Target, a DUF3168 domain-containing protein from Nocardiaceae: MTDLIVPASAETVLATLIREQMPAHLDVWVGTETPSPRTNPGHTLKVRVSRTPGGGMASHGQTDHVFALLECWADTEDEADDLAAVVRAIMKSSRSRTVLGCFIRWWKETSGPYRWPDESNQERYQFTGELLLKIG

Starting binder, a nanobody (VHH): QVQLVESGGGLVRPGGSLRLSCAASGSDASIDTAGWYRQAPGKQRELVARITLSGRTYYADSVKGRFTISRDNAKNAVYLQMNSLKPEDTAVYYCNANLLDPNDGAYWGQGTQVTVSS

Predicted complex (target, then binder):
């Protein structure tokens, strides 16, 4: 009998890292799906992490090279910009942390935070980067 | 259907203690970050305490030193120990938590009433 071991997804690892490191006084929803009343009712500060095309598994499946998008919503432009700055700082400090059994070897920002509004009544800032995970 | 279930609320005199519990129902997924919120009549919901997966905690100034949030990962449960209760602590208390499920979802409980009165 062969036991299948499925590691946490890179998106889940990043979401857990951000939840863990978020300044505790900020009431922020962090997730991997589009914000909705079911997943984040009553939260005005929101962060979504998404894996984007590129990268892939290497080292006989022991490492995962991840391209990621981080989206930050708030009611005002200044608040969204501030939230993006916080998440940016969390990602900048992520090297050598272990999250859900995965070791973060490095994070490299590829595009700094910029304003990207959507159809919601909220403001959005987003940024991108690359992550190298050693799978646990 | 996945939901969080609170318990432990009730009526208590000033200076008393209560312990609230929060557990997931309908899922085996581990609780990630969890928090306790409260809402008094006519007031906005406010964050009371939060705990991360690793056990890092936060408390609102109004409850520091009196309330303690904790978790038991083996039981997949989160607790709020409320000591030295005051009438101002009267509210419905809600648990909110992320579960490590495929939806990466955040869930609310139904709430449990805490009443502190003579």
């Amino acid at each position: 009998m062969t036991d299948l071991i499925v590691p946490a997804s890179a998106e889940t690892v990043l979401a857990t890292l951000i939840r863990e490191q978020m300044p505790a006084h900020l009431d922020v929803w962090v997730g991997t799906e589009t914000p909705s009343p079911r997943t984040n009712p009553g939260h005005t500060l929101k962060v979504r992490v998404s894996r984007t095309p590129g990268g892939g598994m290497a080292s006989h499946g022991q490492t995962d090279h991840v391209f990621a998008l981080l989206e930050c919503w708030a009611d005002t432009e200044d608040e969204a910009d501030d939230l993006a700055a916080v998440v940016r700082a969390i990602m900048k400090s992520s090297r050598s942390r272990t999250v859900l059994g995965c070791f973060i070897r490095w994070w490299k920002e590829t595009s700094g935070p910029y304003r990207w509004p959507d159809e919601s009544n909220q403001e959005r800032y987003q940024f991108t980067g690359e992550l190298l995970l050693k799978i646990g | 259907q996945v939901q969080l279930v609170e318990s432990g609320g009730g009526l208590v005199r000033p200076g008393g203690s209560l312990r609230l519990s929060c557990a997931a129902s309908g899922s085996d997924a581990s609780i990630d970050t969890a928090g306790w919120y409260r809402q008094a009549p006519g007031k906005q919901r406010e964050l009371v305490a939060r705990i991360t997966l690793s056990g890092r905690t936060y408390y609102a100034d109004s409850v520091k030193g009196r309330f303690t949030i904790s978790r038991d990962n083996a039981k997949n449960a989160v607790y709020l120990q409320m000591n030295s209760l005051k009438p101002e602590d009267t509210a419905v208390y809600y648990c909110n938590a992320n579960l490590l499920d495929p939806n990466d979802g955040a869930y609310w409980g139904q709430g449990t009433q805490v009443t502190v009165s003579s």

The site spans a target helix bearing Thr16, Arg19 and Glu20, the following loop through Asp27, a strand containing Trp29 and Val30, and nearby loops. The nanobody's CDR1 meets the helix, CDR2 holds Glu20 and the loop after it, CDR3 approaches Arg19 and Thr32, and the framework reaches Asp27 and Pro41. Residues are numbered sequentially along each chain, not by an antibody scheme. All structures and outcomes here are computed, and none has been checked by experiment.

## Mutant 1: position 106

Changing Ala106 to Ser in CDR3 is predicted to stabilize the complex. Alanine only grazes target Trp29, Arg38 and Thr39, whereas serine rests against Trp29. A small polar side chain plausibly fills this space without crowding the indole ring. This mutant becomes the current lead.

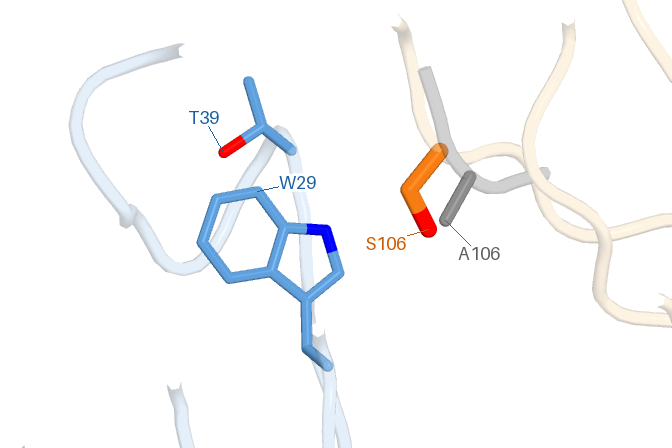
Ala106 to Ser beside target Trp29 and Thr39, with the old side chain gray, the new one orange and target residues blue. These views use one predicted model apiece and draw its polar contacts as dashes; the text counts only contacts that most of the models share.

## Mutant 2: position 98

With Asn98 to Ser in CDR3, predicted affinity falls. Asparagine lies against target Arg19 and hydrogen-bonds to it and to the backbone of target Val30. The shorter serine keeps the packing but makes neither bond here, which may account for the drop. Asn98 stays.

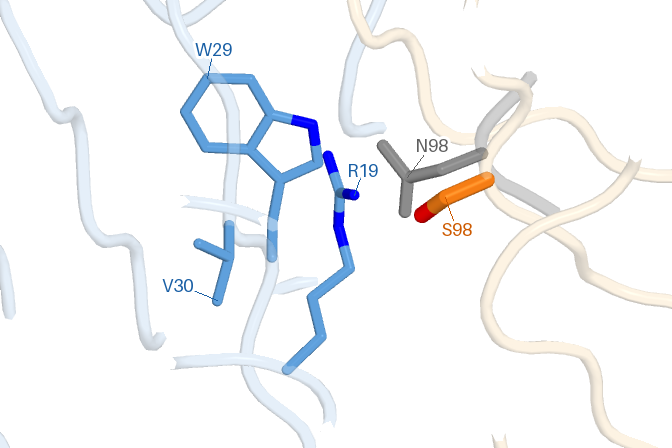
Asn98 to Ser, with target Arg19, Trp29 and Val30.

## Mutant 3: positions 33, 56 and 104

Combining Thr33 to Val (CDR1), Arg56 to Glu (CDR2) and Asp104 to Ile (CDR3) is computed to be strongly unfavorable, and no reliable binding mode emerges. In the current lead, Thr33 touches target Arg19, Asp104 forms a salt bridge with it, and Arg56 bonds to the backbone of target Glu20. A new glutamate near Glu20 could be repelled, but the three effects cannot be separated. None is kept.

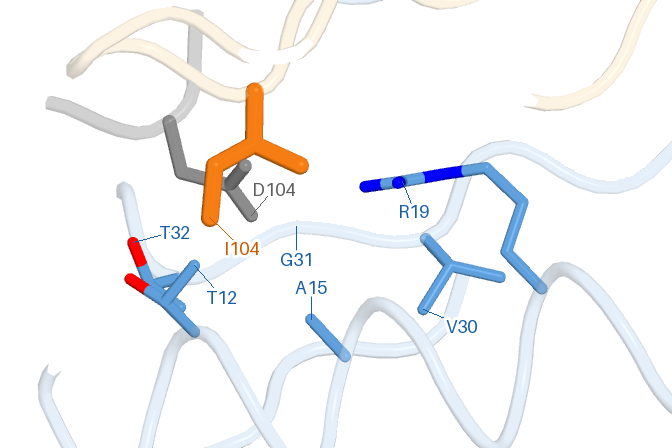
Asp104 to Ile, with target residues including Arg19 and Thr32.

## Mutant 4: position 29

Ala29 to Ser in CDR1 is predicted to destabilize the complex greatly. Neither residue makes lasting contact with the target, and the differences appear in CDR3. Binder Asn98 loses its hydrogen bond to target Arg19, and Asp104 its salt bridge. At target Thr32, binder Asn103 loses a backbone hydrogen bond while Pro102 gains packing. The effect seems indirect, perhaps a shift in the loops, and the mutant is set aside.

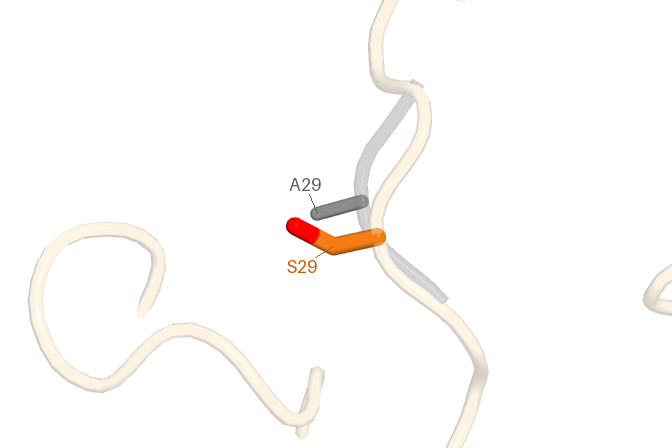
Ala29 to Ser, with no target residue near enough to draw.

## Mutant 5: positions 98 and 104

Pairing Asn98 to Ser with Asp104 to Pro leaves predicted affinity essentially unchanged. This time Ser98 hydrogen-bonds to target Arg19, though not to Val30. Pro104 gives up the salt bridge to Arg19 and the packing against target Thr32, and binder Asn103 loses its bond to Thr32.

Since Ser98 alone is unfavorable, proline appears to compensate, possibly by stiffening CDR3. The current lead stays as it is.

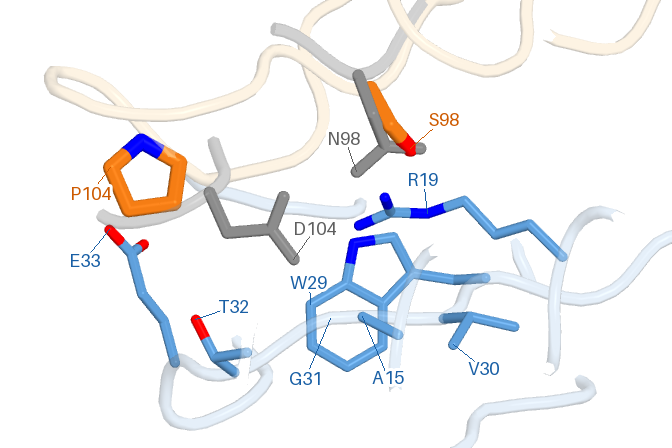
Asn98 to Ser and Asp104 to Pro, near target Arg19, Val30 and Thr32.

## Mutant 6: positions 32, 58 and 105

When Asp32 to Val (CDR1), Tyr58 to Asp (CDR2) and Gly105 to Phe (CDR3) are made together, predicted affinity falls steeply. The mutant cannot be placed on the target with confidence and is dropped. Valine cannot reproduce Asp32's hydrogen bond to target Thr16 or its salt bridge to Arg19. Aspartate lacks the ring that Tyr58 lays against target Ala24 and His25, and phenylalanine adds bulk where Gly105 skims target Glu33. Any of these could contribute.

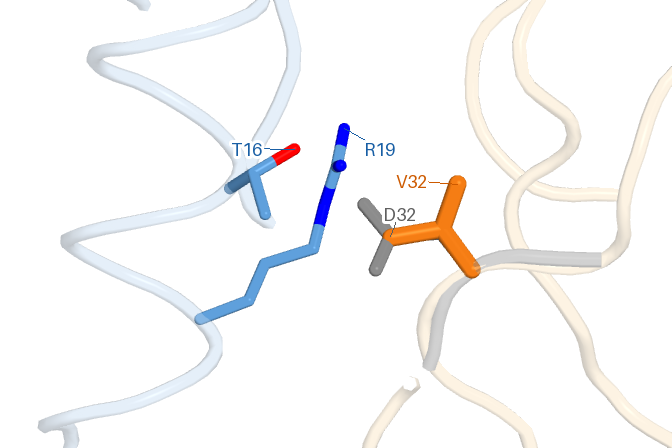
Asp32 to Val, overlaid on the current lead's pose beside target Thr16 and Arg19.

## Mutant 7: positions 53, 58 and 105

Leu53 to Met and Tyr58 to Gln in CDR2, with Gly105 to Ser in CDR3, are computed to be highly unfavorable, yielding no dependable model of the complex. In the current lead, Leu53 and Gly105 only brush the target, while Tyr58 sits against its Ala24 and His25. Losing the ring is one possible cause, but lightly contacting residues may also shape their loops. All three mutations are discarded.

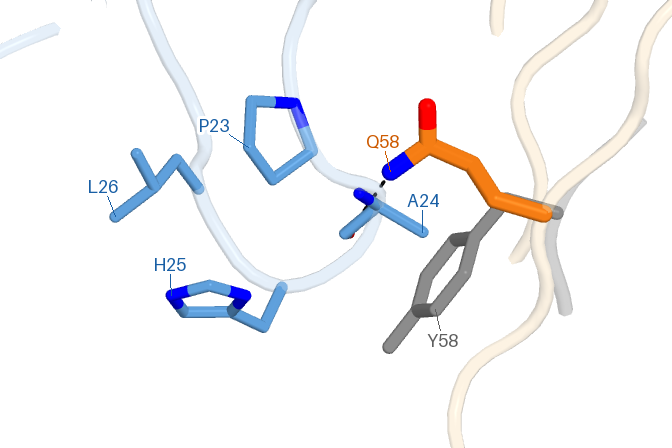
Tyr58 to Gln, with target Pro23, Ala24, His25 and Leu26.

## Mutant 8: positions 56, 98 and 104

With Arg56 to Ile, Asn98 to Ser and Asp104 to Pro, predicted affinity rises. Ile56 loses the bond to the backbone of target Glu20, Ser98 still bonds to target Arg19, and Pro104 only grazes target Thr32 and Glu33. Elsewhere, binder Asp101 gains hydrogen bonds to target Thr12 and the Ser9 backbone. These may outweigh the lost contacts, including binder Asn103's bond to Thr32, and a new like-charge approach of binder Asp32 to Glu20.

Only Ile56 distinguishes this design from mutant 5, so it makes the difference in this background, although its own contacts do not show why. All three mutations enter the current lead.

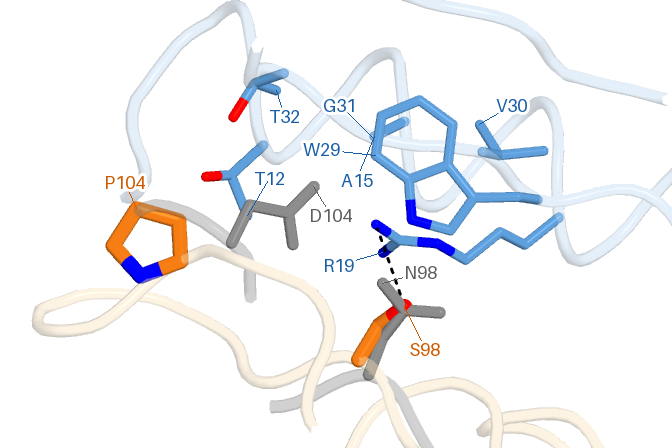
Asp104 to Pro and Asn98 to Ser, near target Thr12, Arg19, Val30 and Thr32.

## Mutant 9: positions 29 and 33

Together, Ala29 to Ser and Thr33 to Ala in CDR1 are predicted to stabilize the complex. Ser29 still has no lasting target contact, and Ala33 leans on target Arg19 as threonine does, so the contacts leave the gain unexplained. The contrast with mutant 4 suggests that the effect of Ser29 depends on its context, whether Ala33 or the mutations just adopted. Both mutations are carried forward.

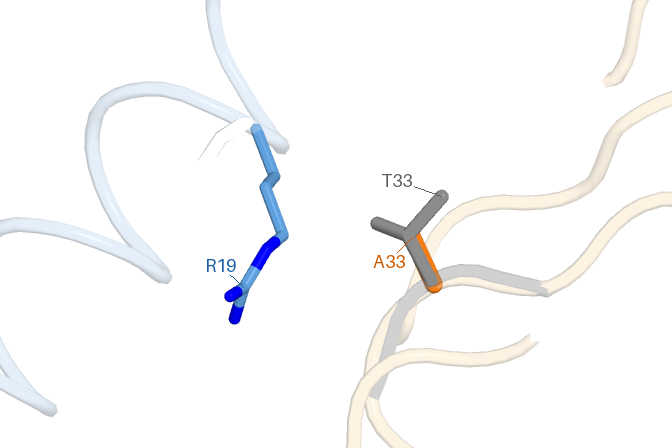
Thr33 to Ala beside target Arg19.

## Mutant 10: position 53

Leu53 to Gln in CDR2 sharply lowers predicted affinity, leaving no trustworthy bound structure. In the current lead, Leu53 hydrogen-bonds to target Glu20 through its backbone. Glutamine could in principle do the same, so leucine's nonpolar side chain may be what helps seat the loop. Leu53 is retained.

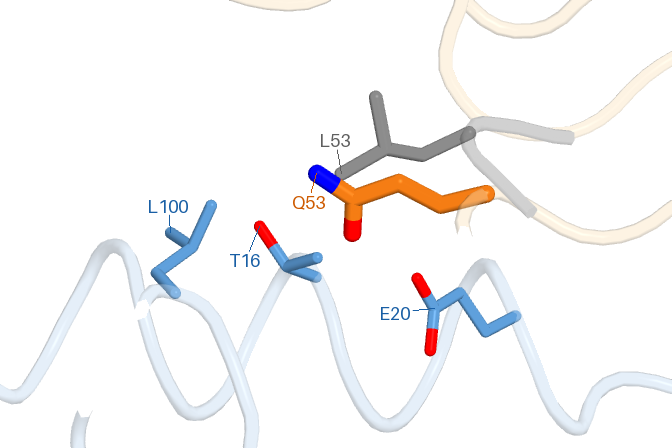
Leu53 to Gln, with target Thr16, Glu20 and Leu100.

## Mutant 11: position 53

Leu53 to Asn is computed to be very unfavorable, and the mutant's placement on the target is uncertain. Asparagine is close to leucine in size but polar. Together with the glutamine result, this suggests that hydrophobic character matters next to the backbone bond with target Glu20. The current lead is unchanged.

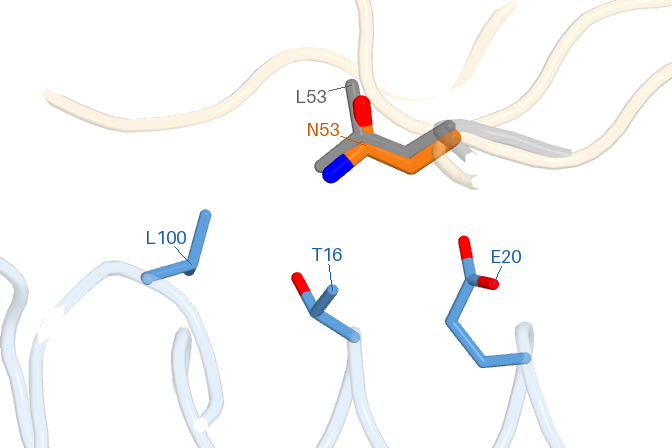
Leu53 to Asn, overlaid on the current lead's pose near target Thr16, Glu20 and Leu100.

## Mutant 12: position 106

Ser106 to Leu in CDR3 is predicted to destabilize the complex severely, with no convincing binding mode. In the current lead, Ser106 rests on target Trp29 and hydrogen-bonds to it and to the backbone of target Thr39, while its own backbone bonds to target Glu33. Leucine removes the hydroxyl and probably overfills the space. Serine stays.

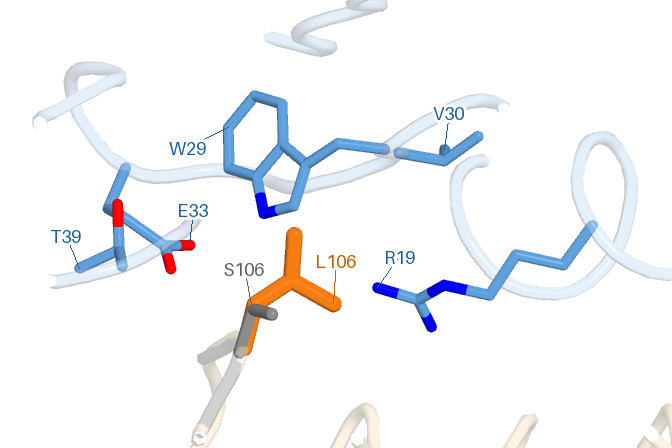
Ser106 to Leu, overlaid on the current lead's pose near target Trp29, Glu33 and Thr39.

## Mutant 13: position 101

After Asp101 to Thr in CDR3, predicted affinity falls a long way. Aspartate lies against target Thr12 and bonds to it and to the Ser9 backbone. Threonine holds no persistent contact, and binder Tyr37 also loses a hydrogen bond to target His43. The carboxylate's reach and ability to accept hydrogen bonds seem to suit this spot, and Asp101 is kept.

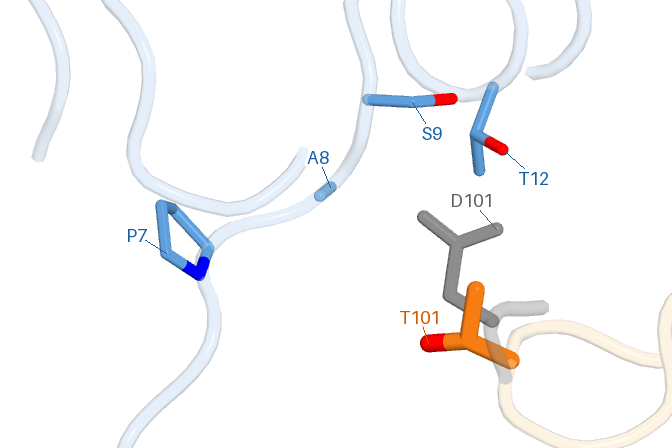
Asp101 to Thr, with target Pro7, Ala8, Ser9 and Thr12.

## Mutant 14: positions 58, 98 and 101

The combination of Tyr58 to Arg, Ser98 to Arg and Asp101 to Asn is computed to be strongly unfavorable and gives no reliable complex. It replaces the ring against target Ala24 and His25, puts a bulky positive residue where serine bonds to target Arg19, and neutralizes the partner of target Ser9 and Thr12. Repulsion from Arg19 is plausible but is not tested alone. None of these is adopted.

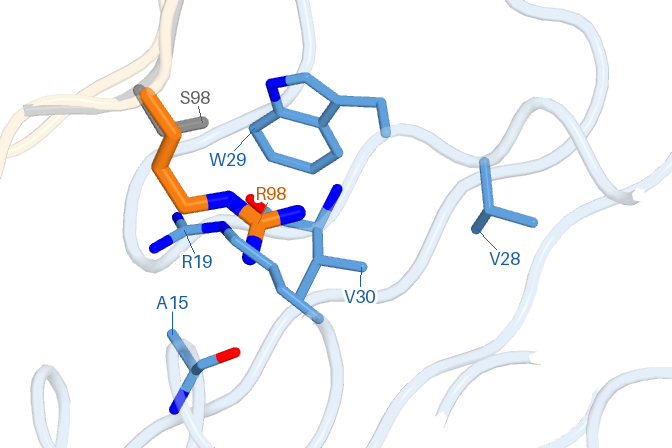
Ser98 to Arg, overlaid on the current lead's pose near target Arg19, Trp29 and Val30.

## Mutant 15: positions 52, 58 and 96

Thr52 to Ser and Tyr58 to Met in CDR2, with Asn96 to Ser in CDR3, bring a large fall in predicted affinity and no well-defined bound structure. Thr52 both bonds to and presses against target Glu20, and serine lacks its methyl group. Methionine offers a flexible chain where Tyr58 meets target Ala24 and His25, while Asn96 only skims target His43. Poorer CDR2 packing is a reasonable guess, though no single mutation can be blamed. The current lead stands.

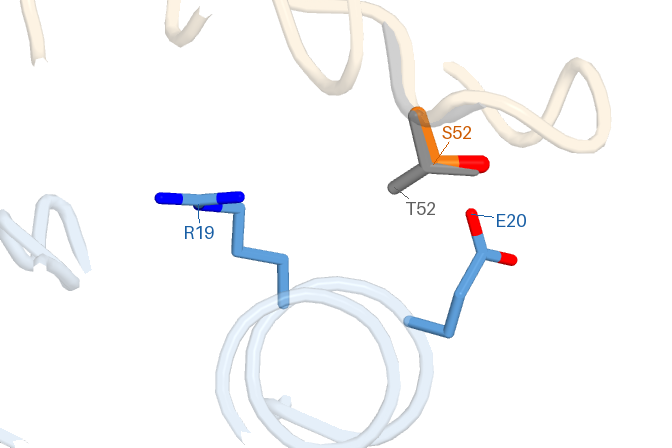
Thr52 to Ser, overlaid on the current lead's pose beside target Arg19 and Glu20.

## The final design

The best design overall is mutant 9: QVQLVESGGGLVRPGGSLRLSCAASGSDSSIDAAGWYRQAPGKQRELVARITLSGITYYADSVKGRFTISRDNAKNAVYLQMNSLKPEDTAVYYCNASLLDPNPGSYWGQGTQVTVSS

It carries Ala29 to Ser, Thr33 to Ala, Arg56 to Ile, Asn98 to Ser, Asp104 to Pro and Ala106 to Ser. Its predicted affinity is far above that of the starting nanobody, and its interface is modelled with moderate confidence.

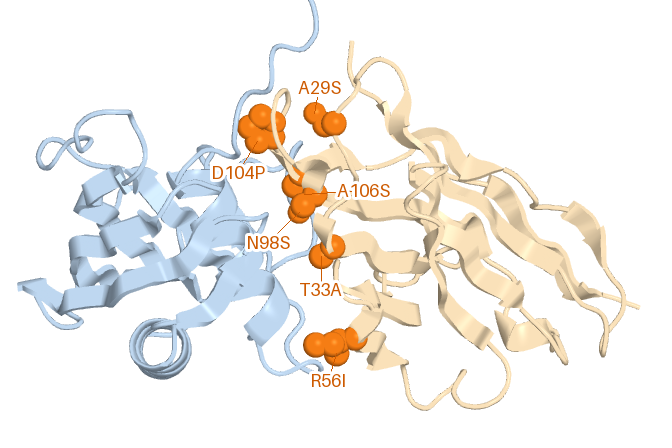
The final complex, with the target pale blue, the binder pale orange and side chains that differ from the start as orange spheres.

The predictions favor a binder that gives the target's charged residues polar partners. Target Arg19 takes a salt bridge from Asp32, a hydrogen bond from Ser98 and packing from Ala33. Target Glu20 is held by the hydroxyls of Thr52 and Ser54 and by the CDR2 backbone, and target Asp27 by Arg50 and Tyr37. The aromatic rings of Tyr58 and Trp108 cover target loops. Several of these roles rest on modelled contacts, without an isolated mutation to test them.

Single mutations give the clearest predicted preferences: a small hydroxyl side chain at binder position 106 beside target Trp29, aspartate at 101 facing target Ser9 and Thr12, and nonpolar leucine at 53. Ile56, Ser98 and Pro104 are favored as a set, as are Ser29 and Ala33 on top of them. The predictions argue against a bulky hydrophobe at 106, polar amides at 53, threonine at 101, and Ser29 or Ser98 without their accompanying mutations. More tentatively, they also argue against replacing Tyr58 or placing a positive charge beside target Arg19.